Target, a cold-shock domain (CSD) protein from Sphingobacteriaceae: MEAKEMGTIDYYNETEGFGKIRSDIGEEVLFYQSGPINGFNPRRGLKVSFELHQTLSIAVNVLILEPKD

Starting antibody Fv: VH: QVQLVQSGGEVKKPGASVKVSCKASGYISTLDVFSWVRQAPGQGLEWMGWINVRNGNTNYEQKFQGRVTMTTDTSTGTAYMELRSLTSDDTAVYYCARRYFEDLDDDEPEFPEVWGQGTTVTVSS VL: DIQLTQSPDSLAVSLGERATINCKSSQSSIDSAIGVDLLAWYQQKPGQPPKLLIYWASNRYSGVPDRFSGSGSGTDFTLTISSLQAEDVAVYYCQQEHNFVWTFGGGTKVDIK

The predicted pose of the binder on its target:
Amino acid sequence: MEAKEMGTIDYYNETEGFGKIRSDIGEEVLFYQSGPINGFNPRRGLKVSFELHQTLSIAVNVLILEPKD
Amino acid sequence: QVQLVQSGGEVKKPGASVKVSCKASGYISTLDVFSWVRQAPGQGLEWMGWINVRNGNTNYEQKFQGRVTMTTDTSTGTAYMELRSLTSDDTAVYYCARRYFEDLDDDEPEFPEVWGQGTTVTVSS
Amino acid sequence: DIQLTQSPDSLAVSLGERATINCKSSQSSIDSAIGVDLLAWYQQKPGQPPKLLIYWASNRYSGVPDRFSGSGSGTDFTLTISSLQAEDVAVYYCQQEHNFVWTFGGGTKVDIK
């Protein structure tokens, strides 16, 4: 089981279906997504959890953490 | 602009070990994955394994399990592959390959992949 | 264990003509986490390391001429050189990642007829 990491969406290109997550440890990681993640449209500033693909080093299984009210 | 420079060629006797280095032109990222691939004279490419820099996880091809160790040294930007108990069947050119993320200006990111120049290891009695 | 079979073993093509190389896998190349085929094509010339041409079955790597194209999905893949040039004489390898294991095809030597 891959460890979950935390970060914030730093960039999202809706047309091309990819974005960038700034991990809490400071690294920028790519992710690929067309459309909503767990009911939320990806956008800059959203908090996420994710796992790193072991050989591609891209974020997979991305979940948007619900913002506080 | 990123280059991988491997250590020089080596001649070894059967039963010895070899440790090949692969130095990146900058420092390595925790997002880097280094693969090692060898090619015997006149033969095709043979994957040996990879190492994930972030967590140190390795995955070795079954035929090398127990004989190979892959490591990284982030302070020097260097990946290493050590192959033990050498036989003449291990005579080959050994390549390292690095996958890394590069900050690009365009809207279509790529997964850059860079290969070292190769290290010739000759195992002869 | 993945079997990755390239065909043909060698190919001679006249300058300017189409070269076609096939790659067949015993297991689907689709990665379940990201939904893409982890199938790549490499070019290798004597004395040089392999050069990445195509990744994820059909994506042309930066700087690769557009006469190179990759197609296919699942288990059957093709590299096409639409108009062979002199500098395209090389050995071509397909490569698959499946369950984090790399497998290379046996290679296809492409020559000018």
């Amino acid at each position: 089981m891959e460890a979950k990491e935390m970060g914030t969406i730093d960039y999202y290109n809706e047309t091309e279906g990819f974005g960038k997550i700034r991990s809490d440890i400071g690294e920028e990681v790519l992710f690929y997504q067309s459309g909503p993640i767990n009911g939320f449209n990806p956008r800059r500033g959203l908090k996420v959890s994710f796992e790193l693909h072991q050989t591609l080093s891209i974020a997979v299984n991305v979940l948007i953490l619900e913002p506080k009210d | 602009q990123v280059q991988l420079v491997q250590s020089g060629g080596e001649v070894k006797k059967p039963g010895a070990s070899v440790k090949v280095s692969c130095k990146a032109s900058g420092y390595i990222s925790t997002l880097d994955v280094f693969s090692w691939v060898r090619q015997a004279p006149g033969q095709g490419l043979e994957w040996m394994g990879w190492i994930n820099v972030r967590n140190g996880n390795t995955n070795y091809e079954q035929k090398f399990q127990g004989r190979v160790t892959m490591t990284t040294d982030t302070s020097t930007g260097t990946a290493y592959m050590e192959l033990r108990s050498l036989t003449s069947d291990d005579t080959a050119v050994y390549y390292c390959a690095r996958r890394y993320f590069e900050d690009l200006d365009d809207d279509e990111p790529e997964f850059p992949e860079v290969w070292g120049q190769g290290t010739t290891v000759t195992v002869s009695s | 264990d993945i079997q990755l079979t390239q065909s043909p073993d060698s190919l001679a093509v006249s300058l300017g003509e189409r070269a076609t190389i096939n790659c067949k896998s015993s297991q689907s190349s689709i990665d379940s986490a990201i939904g893409v085929d982890l199938l790549a094509w490499y070019q290798q010339k004597p004395g040089q390391p392999p050069k990445l041409l195509i990744y994820w079955a059909s994506n042309r790597y930066s700087g690769v001429p557009d006469r190179f194209s990759g197609s296919g999905s699942g288990t059957d893949f093709t590299l096409t050189i639409s108009s062979l040039q002199a500098e395209d004489v090389a050995v071509y390898y397909c490569q698959q990642e499946h369950n984090f294991v790399w497998t290379f095809g046996g290679g296809t030597k492409v020559d000018i007829k």

Numbering runs sequentially along each chain rather than following an antibody scheme. Binder residues carry VH or VL, and unprefixed residues belong to the target.

The site centres on the target's stretch from Leu52 to Val60, whose Gln54, Thr55 and Leu56 form a loop contacted by both antibody chains. On one side, VH CDR-H1 and CDR-H2 meet the acidic Glu5 and Glu27. The long CDR-H3 reaches across Leu30 and Phe18 toward Lys20 and Glu16. All structures and effects here come from computation, and none has been measured in an experiment.

The first candidate combines VL A33L and VL F100Y, for a predicted gain. In CDR-L1, VL Ala33 touches only Val60, whereas the longer leucine also reaches His53. In CDR-L3, VL Tyr100 lies against His53, Gln54 and Thr55 just as the phenylalanine does. The added nonpolar contact is a plausible cause, though the two effects can't be separated. This becomes the running best.

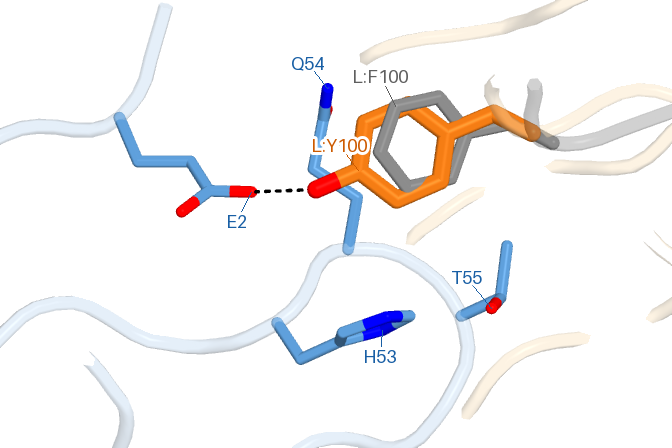
VL F100Y near His53, Gln54 and Thr55, with the old side chain in gray, the new one in orange and target residues in blue. Only one of the repeated predictions is pictured each time, with dashes for its possible hydrogen bonds; only those that persist from model to model count as bonds in the text.

With VH F111G and VL L33S, predicted affinity falls. VH Phe111 in CDR-H3 rests on Leu56, and glycine has no side chain to do that job. VL Ser33 keeps Val60 but loses His53. Both substitutions remove hydrophobic surface, which probably accounts for the drop.

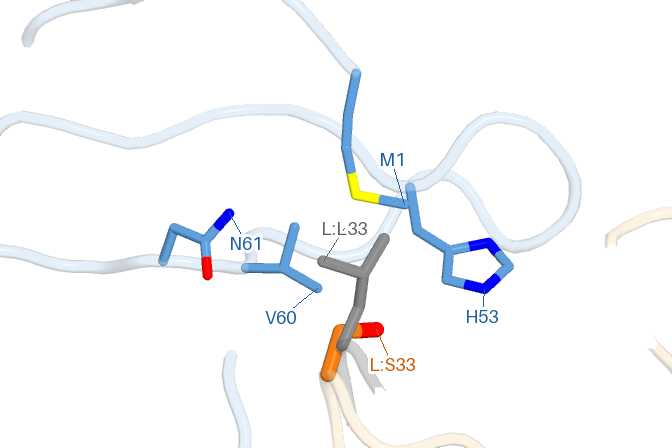
VL L33S beside His53, Val60 and Asn61.

VH N52L with VH R99I gives a large predicted loss. In the running best, VH Asn52 in CDR-H2 hydrogen-bonds to the Gln54 backbone, while VH Arg99 in CDR-H3 bonds to the Thr55 backbone and leans on Leu56. Neither aliphatic replacement can supply such a bond. The complex can't be modelled reliably, so the new contacts are unknown.

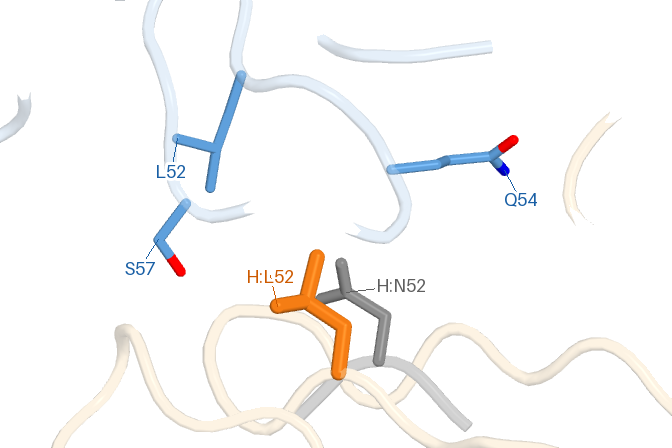
VH N52L with Leu52, Gln54 and Ser57.

Pairing VH L31V with VH R99S produces a predicted loss. VH Leu31 in CDR-H1 sits against Val29, Leu52 and Ser57, with a backbone hydrogen bond to Ser57. The shorter valine picks up Glu27 but gives up Leu52 and that bond. VH Ser99 makes no lasting contact, probably because it is too short to reach the loop.

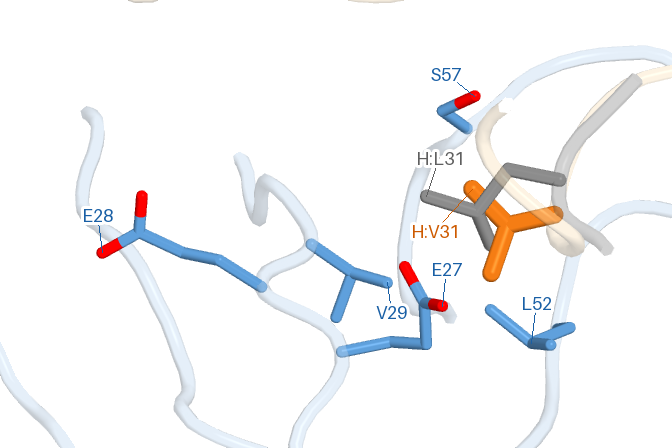
VH L31V among Glu27, Val29, Leu52 and Ser57.

Next come VL D31E and VL W102F, and predicted affinity rises. With its extra methylene, VL Glu31 keeps the aspartate's hydrogen bond to His53 and also lies against that residue, although VL Leu33 loses touch with it. In CDR-L3, VL Trp102 has no consistent partner, but the smaller phenylalanine settles onto Thr55. Either improvement in fit could matter, and both substitutions join the running best.

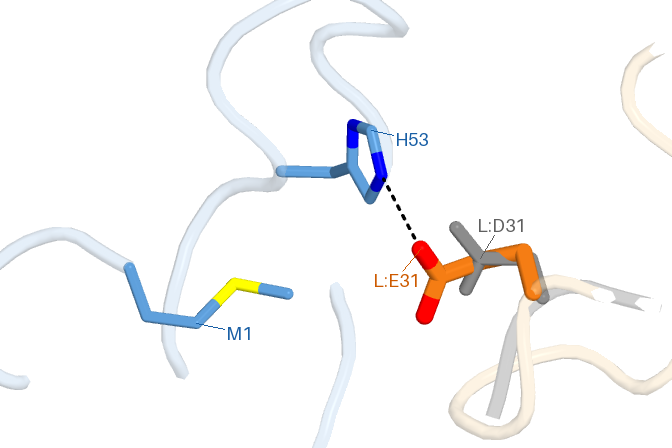
VL D31E near Met1 and His53.

A predicted loss follows from VH P109A plus VL E97D. VH Ala109 still touches Phe18 and Leu30, but offers less surface than proline and may leave CDR-H3 floppier. VL Asp97 in CDR-L3 retains the hydrogen bond to Thr55 without the glutamate's close packing there. Keeping the same partners apparently isn't enough.

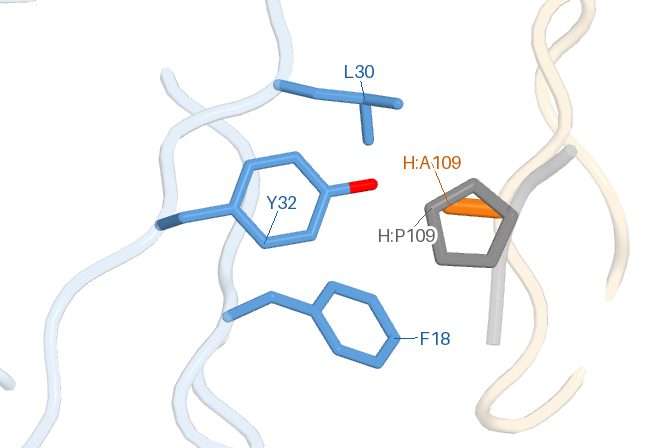
VH P109A next to Phe18, Leu30 and Tyr32.

The candidate carrying VH T30N, D106P and E108T also shows a predicted loss. VH Thr30 hydrogen-bonds to Glu27, which asparagine only grazes. VH Asp106 contacts Tyr11 and bonds to it through the backbone, and proline, which lacks an amide hydrogen, loses both interactions. VH Thr108 removes a negative charge near Glu16 but also leaves Phe18. These losses seem to outweigh any relief from repulsion, even with a new bond from VH Asp107 to Tyr11.

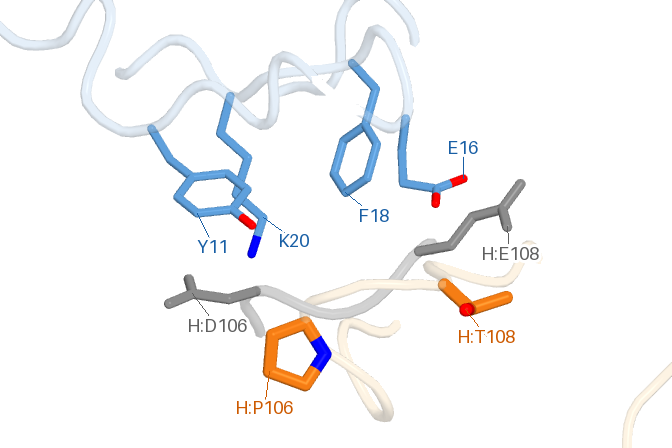
VH D106P and E108T with Tyr11, Glu16, Phe18 and Lys20.

Predicted affinity falls for VH N55I, VH L104F and VL L33T. VH Ile55 gains packing on Leu52 and Gln54, VH Phe104 stays as marginal to Lys20 as the leucine, and VL Thr33 still meets Val60. Those contacts don't explain the result. Changes elsewhere might: VH Asp105 loses its backbone bond to Lys20, and VH Glu108 comes off Phe18.

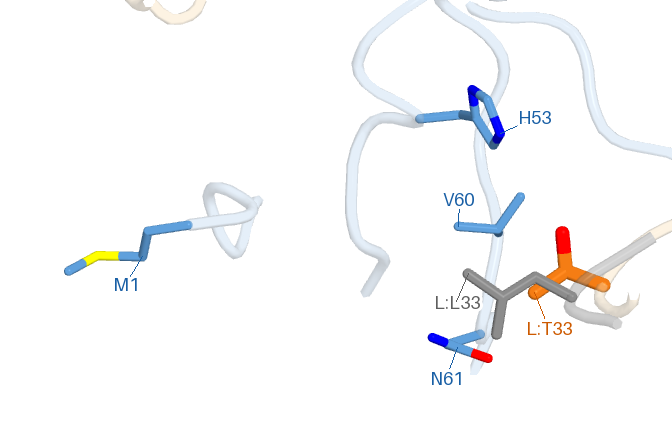
VL L33T beside His53, Val60 and Asn61.

VH T30S together with VH F111Y leaves predicted affinity essentially unchanged. Serine preserves the hydroxyl and its bond to Glu27. VH Phe111, which in the running best now lies on Leu30 and Ile58, gives way to a tyrosine facing Leu56, while VH Phe101 takes up Ile58. The hydrophobic contacts look reshuffled, and the running best stands.

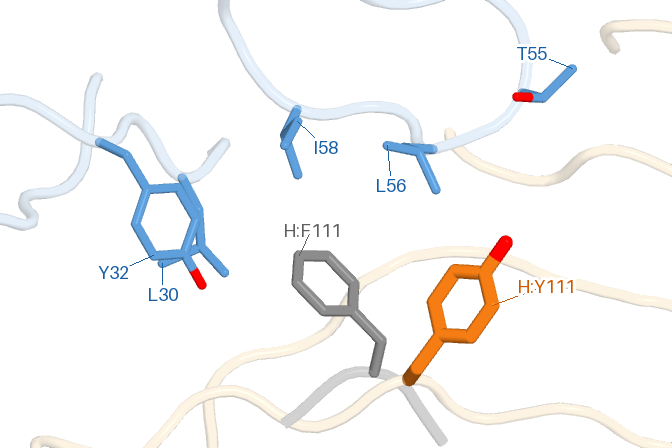
VH F111Y with Leu30, Leu56 and Ile58.

For VH E108D and VH F111W, the prediction is again about level. Tryptophan keeps Leu30 and Ile58, adds Tyr32 and hydrogen-bonds to the Leu56 backbone. However, the shorter VH Asp108 no longer reaches Phe18, and VH Asp106 parts from Tyr11. The changes may cancel, and neither substitution is kept.

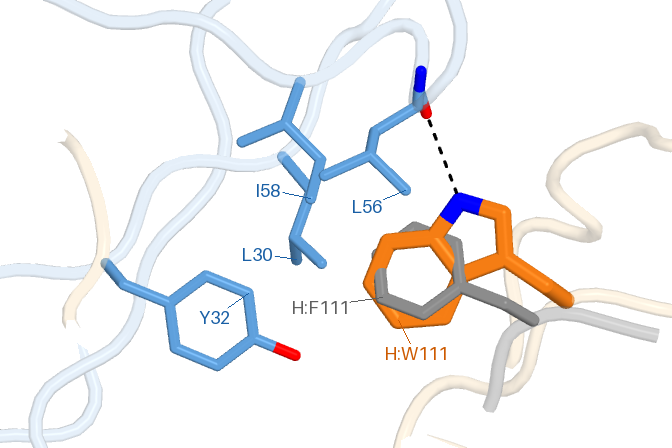
VH F111W among Leu30, Tyr32, Leu56 and Ile58.

Combining VH R54K, D107N and E108R brings a large predicted loss. No trustworthy binding geometry emerges, so only the old contacts can guide us. VH Arg54 in CDR-H2 forms salt bridges with both Glu5 and Glu27 and lies along Ile25 and Leu52. Lysine keeps the charge but lacks the broad guanidinium group suited to several partners, making it a reasonable suspect. VH Asp107 only brushes Phe18, and VH Glu108 sits on Phe18 near Glu16.

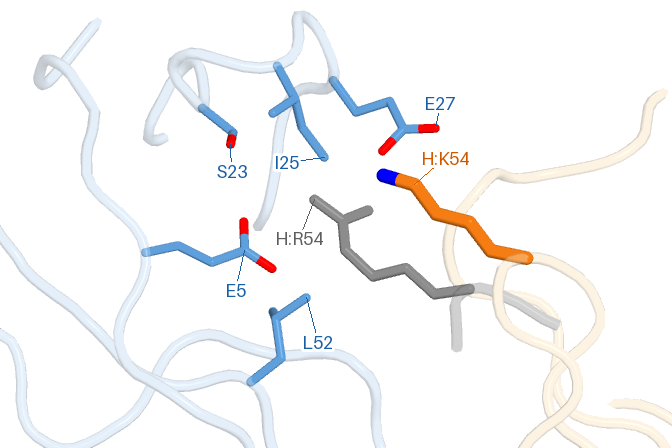
VH R54K, overlaid on the earlier design's pose, with Glu5, Ile25, Glu27 and Leu52.

VH N52S, VH D105T and VL E31L make little predicted difference. The hydrogen bonds from these positions to Gln54, Lys20 and His53 all disappear. In exchange, VL Leu31 finds Leu56, and VH Leu31 and VH Phe101 gain packing, which may compensate. The running best stays. Since the VH Asn52 bond can be spared here, its loss alone probably doesn't explain the earlier N52L/R99I result.

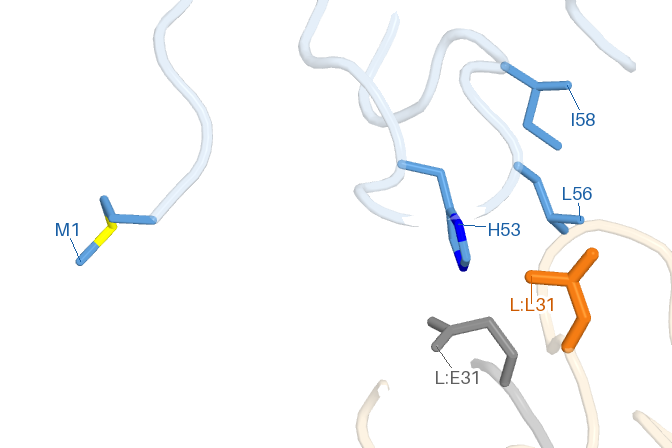
VL E31L with His53, Leu56 and Ile58.

With VH E108R, VH P112I and VL H98K, the result is a predicted gain. VH Arg108 gives up Phe18 but turns the like-charge pairing with Glu16 into a salt bridge. The other two positions have no stable target contact before or after, so charge reversal is the likeliest explanation, though it isn't isolated. New hydrogen bonds also run from VH Asn52 to Ser57 and from VH Arg54 to the Gly26 backbone. All three substitutions enter the running best. The result also suggests that the earlier E108R combination suffered from R54K or D107N.

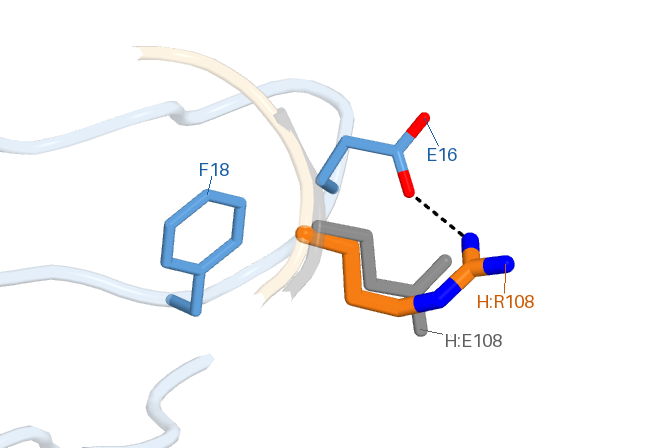
VH E108R near Glu16 and Phe18.

Predicted affinity falls sharply with VL E97S and VL Y100L. Serine loses the glutamate's hydrogen bond and packing at Thr55, and leucine only skims the surface from His53 to Thr55 that the tyrosine covers. VH Arg99 loses its bond to the Thr55 backbone too, so the hold on this loop seems to weaken from both chains.

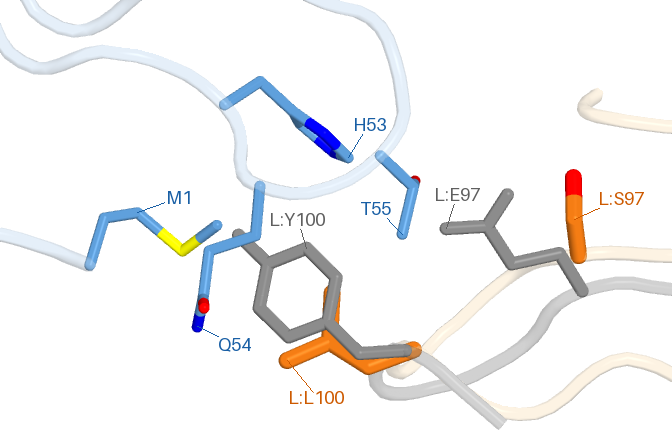
VL Y100L and E97S with His53, Gln54 and Thr55.

VH Y27D and VL Y100R yield a predicted loss. VH Tyr27 in CDR-H1 has only a glancing contact with Glu27, and aspartate has no steady one. VL Arg100 leaves His53 and Thr55 and scarcely reaches Gln54. As with leucine, a flexible side chain appears to be a poor stand-in for a flat ring.

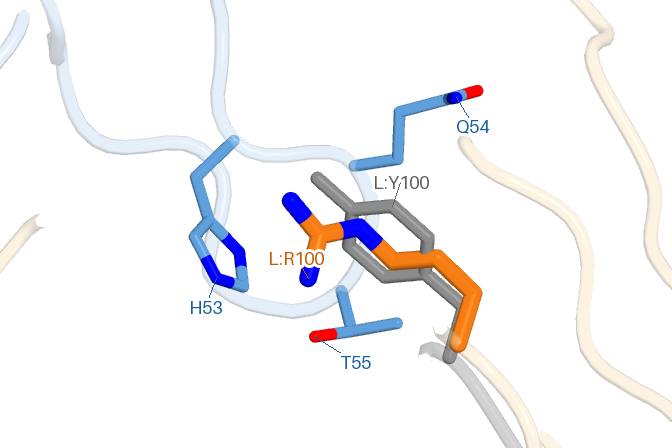
VL Y100R beside His53, Gln54 and Thr55.

When VH Y27F accompanies VL L33Y, predicted affinity falls. VH Phe27 drops the faint Glu27 contact, while VL Tyr33 keeps Val60 and adds Met1 and Asn61. Elsewhere, VL Trp56 leaves Tyr32, VH Leu31 leaves Glu27 and VH Arg54 loses its Gly26 bond. The bulkier ring may nudge the whole Fv, though the cause is uncertain.

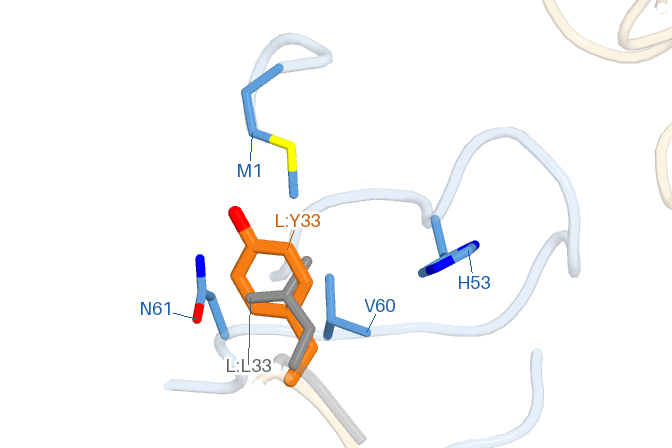
VL L33Y with Met1, His53, Val60 and Asn61.

The best design overall carries VH E108R and P112I with VL D31E, A33L, H98K, F100Y and W102F. It shows a large predicted gain over the start, with moderate confidence in the modelled interface.

Final Fv: VH: QVQLVQSGGEVKKPGASVKVSCKASGYISTLDVFSWVRQAPGQGLEWMGWINVRNGNTNYEQKFQGRVTMTTDTSTGTAYMELRSLTSDDTAVYYCARRYFEDLDDDRPEFIEVWGQGTTVTVSS VL: DIQLTQSPDSLAVSLGERATINCKSSQSSIESLIGVDLLAWYQQKPGQPPKLLIYWASNRYSGVPDRFSGSGSGTDFTLTISSLQAEDVAVYYCQQEKNYVFTFGGGTKVDIK

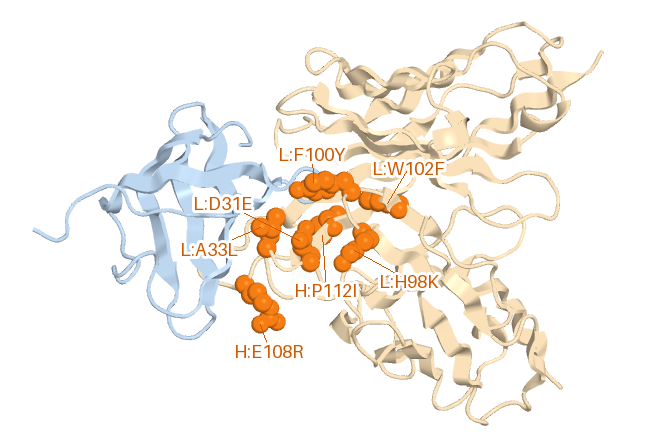
The whole final complex, with the target in pale blue, the binder in pale orange and side chains that differ from the start as orange spheres.

The predictions favor, above all, a close hold on His53, Gln54 and Thr55. That means aromatic rings at VL 100 and 102, a glutamate at VL 97 to bond and pack with Thr55, and an arginine at VH 99 to reach its backbone. On the acidic flanks, they favor arginine at VH 54 by Glu5 and at VH 108 opposite Glu16. The nonpolar patches suit leucine at VH 31 and VL 33, proline at VH 109 over Phe18 and Leu30, and any of the three aromatics tried at VH 111.

Because the substitutions come in groups, each preference is an inference. The computed results argue against shortening the side chains that reach Thr55, removing the ring at VL 100 or VH 111, swapping VH Arg54 for lysine, putting proline at VH 106, or assuming that extra bulk at VL 33 means a better fit.